A glycine just past the end of a helix is the most distinctive residue at this site on a bacterial glutaredoxin. With no side chain, it leaves its backbone exposed near a strand of the target. The binder is a nanobody that lays its third recognition loop, CDR3, along that strand. All structures and binding outcomes here come from computation, and none from experiment.

Target: MNMTLYHLPGCPYCARAIAKIDELELRDQVEFIAVPRPHEERAELAEITGGPVGVPTLVCRACKSEHVISDDDDAIIAHLEEKFKK

Starting nanobody: QVQLVESGGGLVQAGGSLRLSCGASGTIEILYQMGWYRQASGKQRELVASIKNDGSTNYADSVKGRFTISRDNAKNTVYLQMNSLKPEDTAVYYCKAILKHGTVYDIYWGQGTQVTVSS

Predicted structure:
């Protein structure tokens, strides 16, 4: 998968990011990983970011580097539009 | 663009020492975190050691007391001093850098340097 979205079911900010993924027809490029509600159980996110574990978090490997957008649905949406919108 | 170049790997006898270096070049404002990961043949890549810009460090249990990570911010370089090496430390060692811009993290990896510890 070229991208991973860490999300929490029922979170409206996560729903905004998922809606943009659907609009751009990118589901086949995105792995969705639901995080535990307790922040202390989000070790995978902590390792990726070096600390912060908020959601939604997008990891994009479709760039020359790994591009991680942590806990920022507006930035995730802007990134997806820049990279994938015609 | 940031490039990471590892050096210092090689062949060493068990009980020996090596010092790995990783220099970061390119457009660099803030190196939030640098670190070393390793991947032995047939295994997943694992954290060895990391160091944040505030100086805080993290080590895998398997290397605590034997390995020391340090950084030279003026040179944008991280070092891994590896003492008391064991055959189990044999792996390709990768440098990782995390640059932070608000909520955006750019993660760069080096190409790796082989460390081989013979018994």
């Amino acid at each position: 998968m070229n991208m991973t979205l860490y999300h929490l079911p029922g979170c409206p900010y996560c729903a905004r990011a998922i809606a943009k993924i659907d609009e751009l027809e990118l589901r086949d490029q995105v792995e969705f990983i639901a995080v535990p509600r307790p922040h202390e159980e989000r070790a995978e996110l902590a390792e990726i970011t070096g600390g912060p574990v908020g959601v939604p978090t997008l990891v994009c490997r479709a760039c020359k580097s790994e591009h991680v957008i942590s806990d920022d649905d507006d930035a995730i949406i802007a990134h997806l539009e820049e990279k994938f919108k015609k | 663009q940031v490039q990471l170049v590892e050096s210092g790997g090689g062949l060493v006898q068990a009980g020996g020492s090596l010092r790995l270096s990783c220099g970061a070049s390119g457009t660099i404002e803030i190196l939030y975190q640098m670190g070393w990961y390793r991947q032995a043949s047939g295994k997943q890549r694992e954290l060895v050691a990391s160091i944040k810009n505030d100086g805080s460090t993290n080590y895998a249990d398997s290397v605590k007391g034997r390995f020391t990570i340090s950084r030279d911010n003026a040179k944008n370089t991280v070092y891994l001093q590896m003492n008391s090496l064991k055959p189990e430390d044999t792996a390709v060692y990768y440098c990782k850098a995390i640059l932070k811009h608000g909520t955006v993290y750019d993660i760069y990896w080096g190409q790796g340097t082989q460390v081989t510890v013979s018994s």

Residues are numbered sequentially along each chain, without an antibody numbering scheme. Each design is made from, and compared with, the best sequence so far, called the parent sequence.

The first design combines p.Tyr32Lys in CDR1 with p.Val104Ile in CDR3. The nanobody's Tyr32 rests on the target's Gly50 and hydrogen-bonds to its backbone, while Val104 lies against target His67 and Ile69. The pair is predicted to weaken binding, and the nanobody cannot be placed reliably. Losing a flat ring over the glycine may matter, but so may the extra bulk at 104.

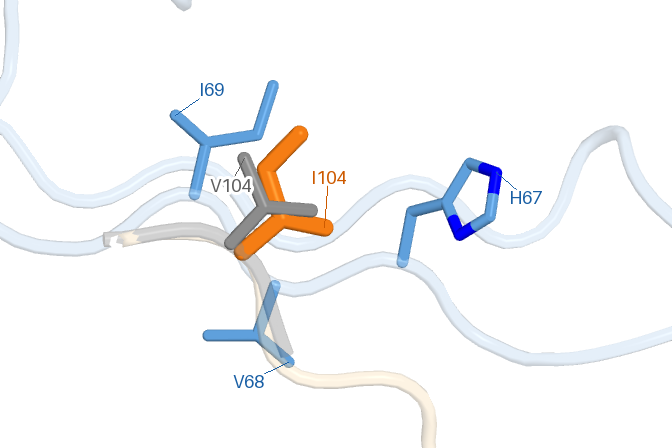
The p.Val104Ile change near target His67, Val68 and Ile69, with the old side chain gray, the new one orange and target residues blue. Throughout, dashed lines are the polar contacts of just the one model drawn; the description keeps to bonds found in a majority of the models.

Next, p.Tyr32Ile accompanies p.Tyr105Ile. Besides the ring over Gly50, this replaces CDR3's Tyr105, which covers target Thr49, Pro52 and Ser70 and pairs its backbone with Val68. The design is predicted to bind worse, with no dependable arrangement of the complex. Branched isoleucine may be a poor substitute for a ring at either position.

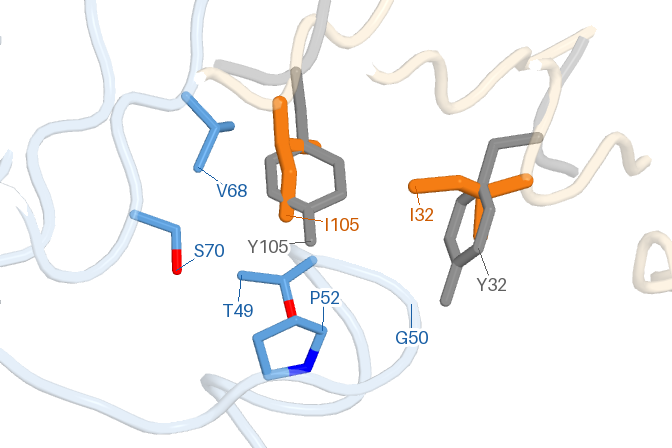
The p.Tyr105Ile and p.Tyr32Ile changes beside target Thr49, Gly50, Pro52, Val68 and Ser70.

Another design joins p.Gln33His in CDR1 to p.Lys52Phe in CDR2. Gln33 only grazes the target's Gly50, whereas Lys52 hydrogen-bonds to its backbone. The predicted effect is negative, and the binding geometry becomes uncertain. Phenylalanine's side chain cannot make that bond, though the histidine could also be responsible.

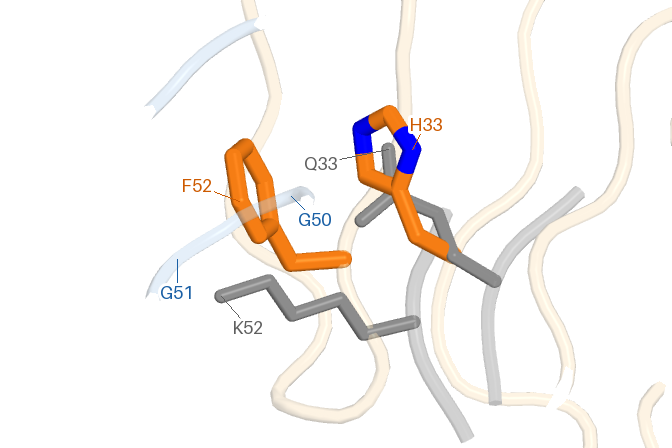
The p.Lys52Phe and p.Gln33His changes near target Gly50 and Gly51.

The change p.Thr103Tyr comes alone. In CDR3, Thr103 pairs its backbone with target Ser70, and both touches and hydrogen-bonds to Asp72. Tyrosine is predicted to weaken binding and yields no trustworthy placement. A broad, rigid ring may fit poorly where the target's strand turns into a loop.

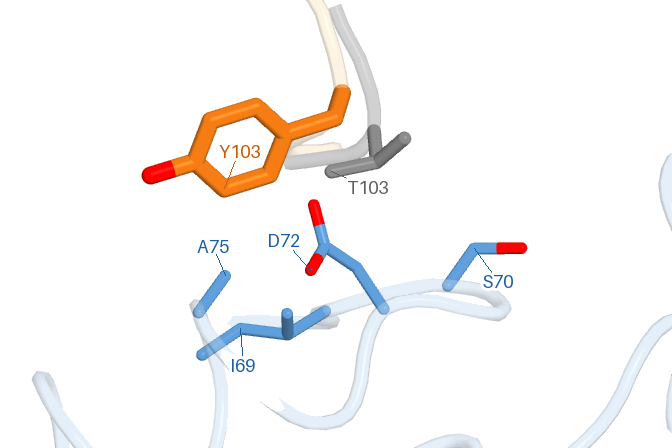
The p.Thr103Tyr change among target Ile69, Ser70, Asp72 and Ala75.

One position along, p.Val104Thr puts a hydroxyl on the side chain that meets target His67 and Ile69. Predicted binding is about the same, and the parent sequence stays. Threonine keeps the His67 contact but loses Ile69, suggesting that the latter contributes little.

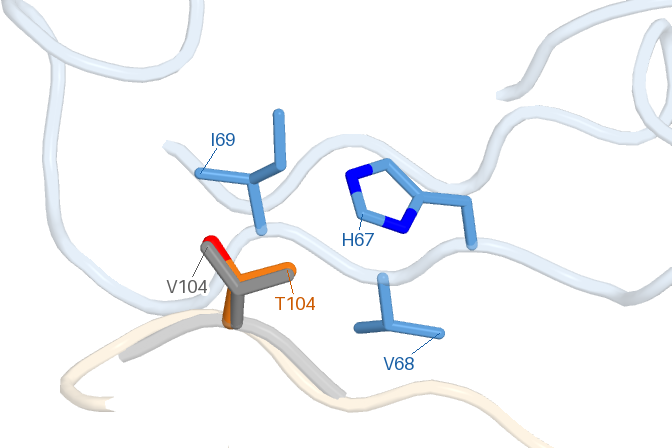
The p.Val104Thr change opposite target His67, Val68 and Ile69.

With p.Tyr105Val, the only change is to the ring spanning target Thr49, Pro52 and Ser70. This design is predicted to bind worse, and its position on the target is unresolved. Valine is probably too short to cover that patch.

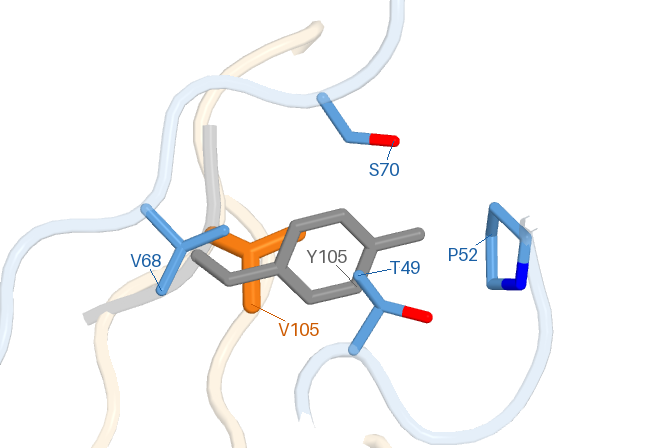
The p.Tyr105Val change facing target Thr49, Pro52, Val68 and Ser70.

The change p.Lys100Arg swaps one positive residue for another at a CDR3 position with no lasting target contact. It is predicted to strengthen binding, and Arg100 enters the parent sequence. The arginine has no steady partner either, so contacts do not explain the gain.

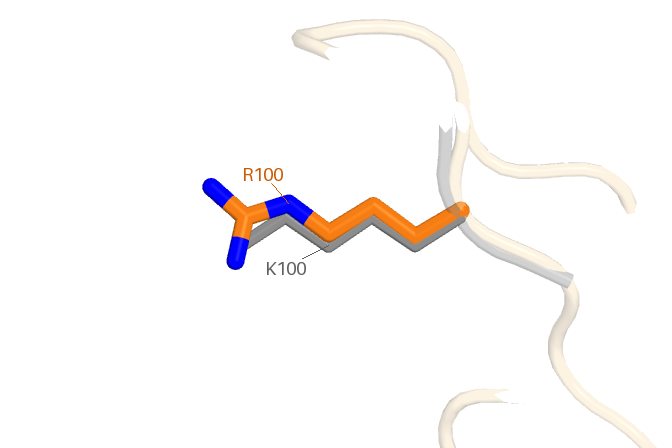
The p.Lys100Arg change, with no target residue close enough to draw.

Back in CDR1, p.Tyr32Leu is paired with p.Gln33His. In the current parent sequence, Tyr32 just brushes target Thr49 and Gly50, and Gln33 skims Gly50. The design is predicted to bind much worse, with no reliable model of the complex. Such light contacts hardly account for that, although either residue might help shape the nanobody's loops.

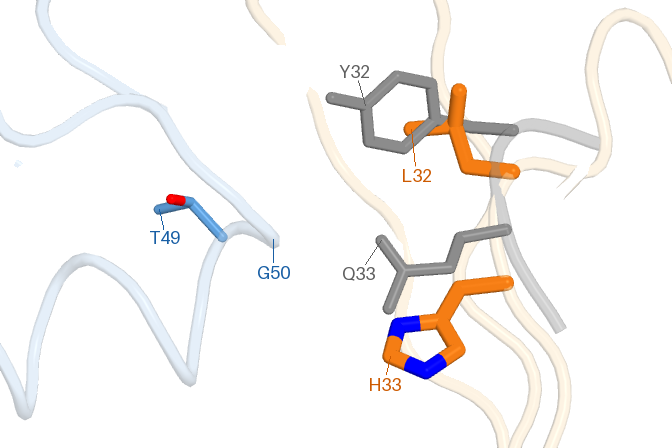
The p.Tyr32Leu and p.Gln33His changes beside target Thr49 and Gly50.

The change p.Thr103Glu replaces the threonine that bonds to target Ser70 and Asp72. Its predicted effect is strongly negative, and no convincing placement emerges. Charge repulsion is a likely cause, since glutamate would approach a target loop carrying Asp71 and Asp72.

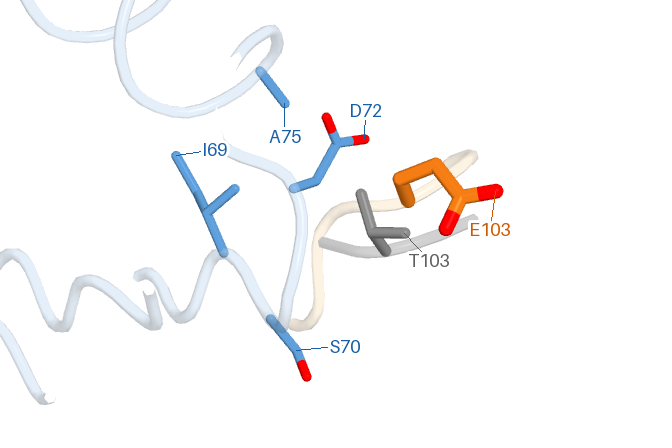
The p.Thr103Glu change near target Ile69, Ser70, Asp72 and Ala75.

Within CDR3, p.His101Asp arrives with p.Ile107Asn. His101 has no consistent partner, while Ile107 leans on target Ile48 and Val68 and pairs its backbone with Glu66. Together they are predicted to strengthen binding, and both join the parent sequence.

Asn107 keeps the backbone pairing, lies against Glu66, and adds hydrogen bonds to Glu66 and the backbone of Ile48. The nanobody's Tyr105 now touches Val68 and its framework Trp109 pairs backbones with target Lys64, though Val104 loses His67. An amide bridging the target's helix and strand could explain the gain, but Asp101 may contribute despite having no steady contact.

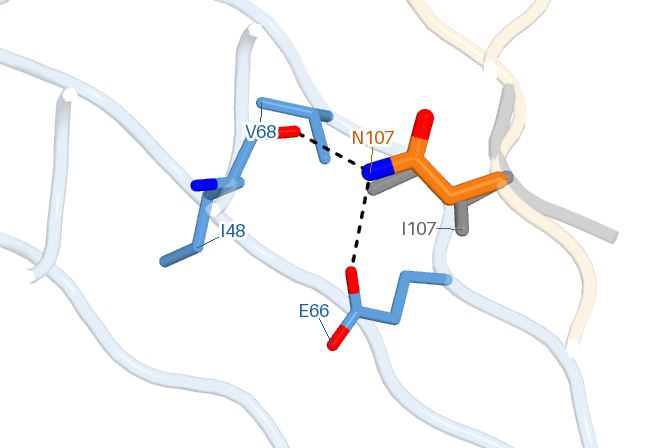
The p.Ile107Asn change among target Ile48, Glu66 and Val68.

The next design combines p.Thr103Arg and p.Tyr105Phe. Thr103 still bonds to target Ser70 and Asp72, and Tyr105 now rests on Thr49, Val68 and Ser70. The design is predicted to bind better, so both changes carry forward.

Arg103 retains the Ser70 pairing and lies against Asp72, trading the hydrogen bond to that residue for one to the backbone of Asp71. Phe105 keeps the tyrosine's contacts and adds Pro52. A flexible, positive side chain plausibly suits the acidic loop, and a ring without a hydroxyl may settle more snugly, but their shares cannot be separated.

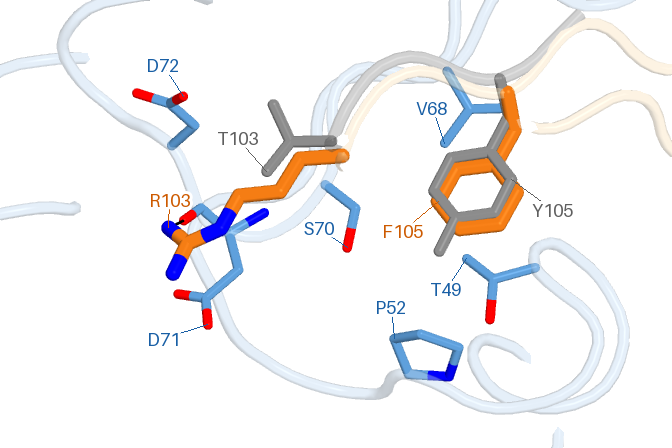
The p.Tyr105Phe and p.Thr103Arg changes with target Thr49, Pro52, Val68, Ser70, Asp71 and Asp72.

Then p.Phe105Ser replaces the ring lying across target Thr49, Pro52, Val68 and Ser70. It is predicted to weaken binding sharply. Serine keeps only the backbone pairing with Val68. The nanobody's Arg100 comes to touch Pro52 and its Asp106 settles against His67, but the bonds from Lys52 to Gly50 and from Trp109 to Lys64 vanish. The ring apparently steadies the interface well beyond its own patch.

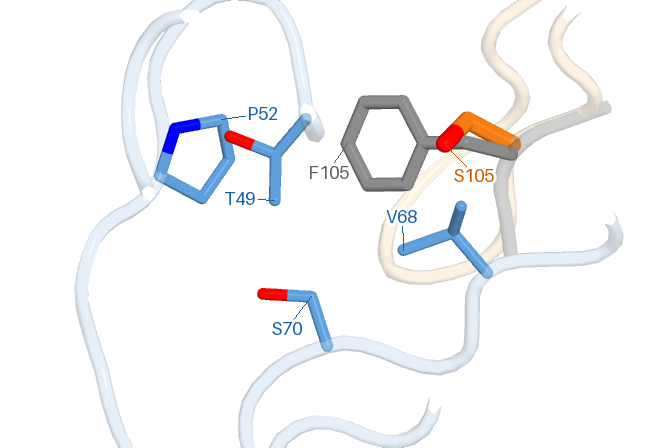
The p.Phe105Ser change opposite target Thr49, Pro52, Val68 and Ser70.

Earlier in CDR3, p.Ile98Ser comes with p.Arg100Met. Ile98 presses on target Thr49, and Arg100 makes glancing contact with Pro52. The predicted effect is large and negative. Neither new residue holds on to the target, and the nanobody's Tyr32 loses its contact with Gly50. Removing the hydrophobic cover on Thr49 could be the cause, as could losing the arginine.

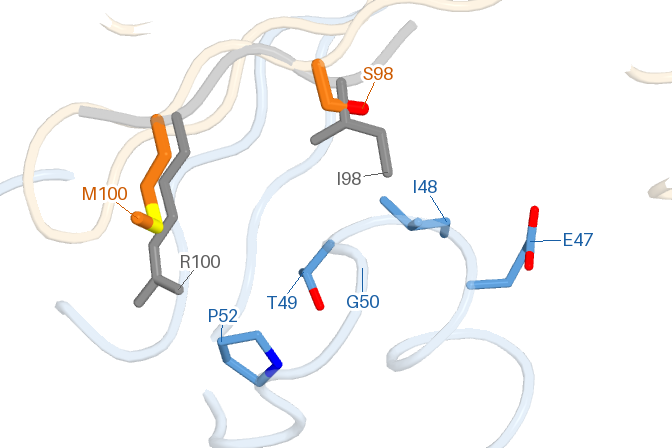
The p.Ile98Ser and p.Arg100Met changes near target Glu47, Ile48, Thr49, Gly50 and Pro52.

The changes p.Asp106Ser and p.Asn107Lys alter neighbors along the paired strand. Asp106 hydrogen-bonds to target His67, while Asn107 links Ile48 and Glu66. This design is predicted to bind far worse and cannot be positioned with confidence. Lysine might seem a natural partner for Glu66, but it may be too long to reproduce the amide's bridge, and serine may fall short of His67.

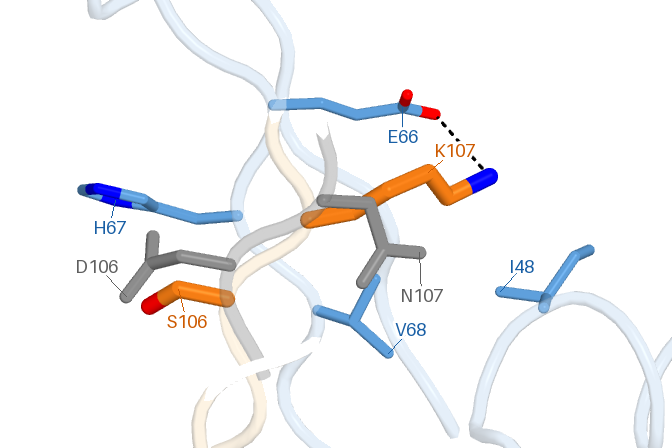
The p.Asn107Lys and p.Asp106Ser changes beside target Ile48, Glu66, His67 and Val68.

Another pair is p.Arg103Ser with p.Phe105Leu. Arg103 meets target Ser70, Asp71 and Asp72, and Phe105 spans Thr49, Pro52, Val68 and Ser70. The pair is predicted to weaken binding. Ser103 makes the contacts threonine once made, giving up Asp71, while Leu105 keeps Thr49 and Val68 but misses Pro52 and Ser70. Lost charge, narrower coverage or both may be responsible.

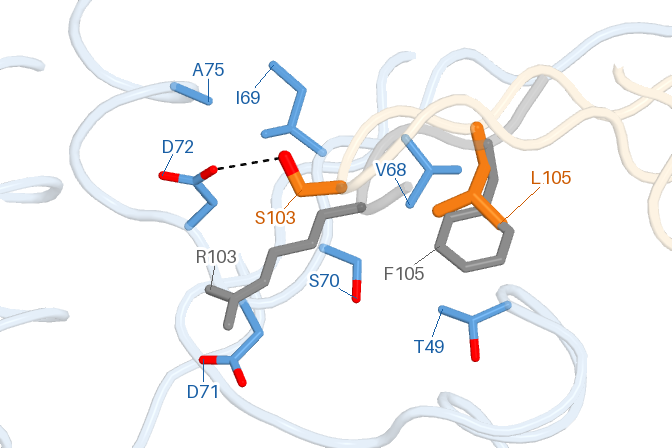
The p.Phe105Leu and p.Arg103Ser changes with target Thr49, Val68, Ile69, Ser70, Asp71, Asp72 and Ala75.

The design carrying p.Tyr32Phe and p.Asp106Tyr alters the ring resting on target Gly50 and the aspartate bonded to His67. It is predicted to bind much worse, leaving the arrangement of the complex in doubt. Replacing a small acid with a bulky ring is the more drastic change, but the missing hydroxyl at 32 could also matter.

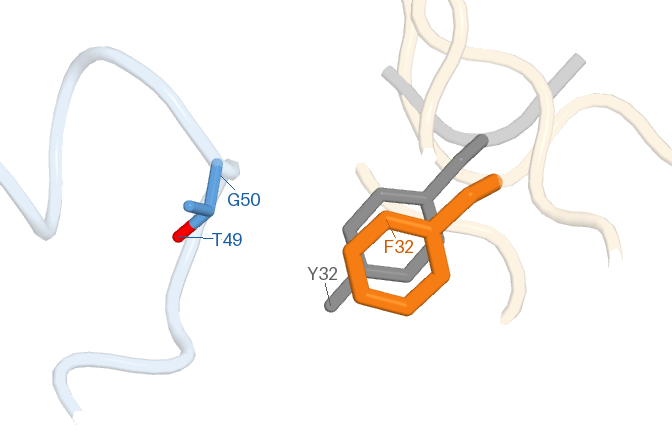
The p.Tyr32Phe change beside target Thr49 and Gly50.

The change p.Glu29Ser in CDR1 is coupled with p.Lys52Tyr. Glu29 has no regular target contact, while Lys52 hydrogen-bonds to the backbone of Gly50. The predicted effect is roughly neutral, so neither is kept. Ser29 also stays clear of the target, and Tyr52 preserves the bond while resting on Gly50. Set beside the earlier phenylalanine, this hints that a hydrogen-bond donor matters more here than charge, though both came with a second change.

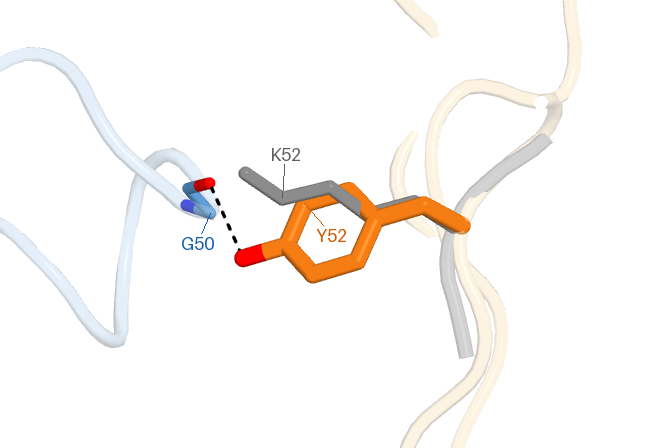
The p.Lys52Tyr change next to target Gly50.

The best design overall carries p.Lys100Arg, p.His101Asp, p.Thr103Arg, p.Tyr105Phe and p.Ile107Asn. It is predicted to bind far better than the starting nanobody, with a confidently modelled interface.

Final nanobody: QVQLVESGGGLVQAGGSLRLSCGASGTIEILYQMGWYRQASGKQRELVASIKNDGSTNYADSVKGRFTISRDNAKNTVYLQMNSLKPEDTAVYYCKAILRDGRVFDNYWGQGTQVTVSS

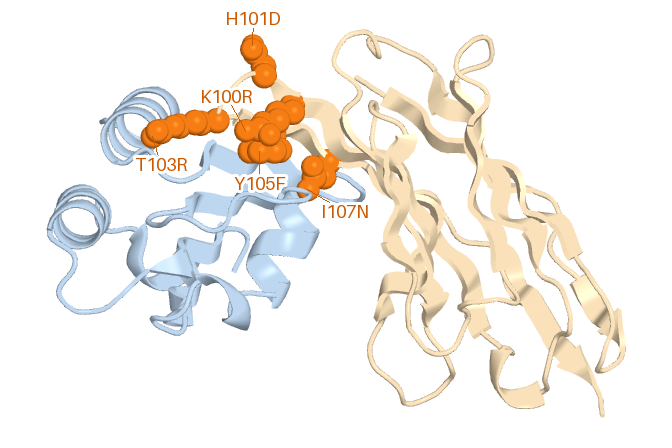
The whole final complex, with the target pale blue, the nanobody pale orange and side chains that differ from the start as orange spheres.

For this target, the predictions favor a CDR3 that pairs its backbone with the target's Lys64, Glu66, Val68 and Ser70. The clearest side-chain preference is an aromatic ring at nanobody position 105, covering Thr49, Pro52, Val68 and Ser70. On either side, the favored combination has arginine at 103 against the acidic loop, aspartate at 106 for His67, and asparagine at 107 between Ile48 and Glu66. Position 104 accepts valine or threonine, and arginine beats lysine at 100 for reasons that remain unclear.

Around the target's helix end, the predictions favor keeping the nanobody's Ile98 on Thr49, Tyr32 over Gly50, and a donor at 52 for the glycine's backbone, although each was changed only alongside another residue. Its Tyr37 and Lys96 at target Glu47, and Tyr108 at Ser65, also contribute contacts but go untested. The changes most clearly worth avoiding are glutamate or tyrosine at 103 and a small side chain at 105.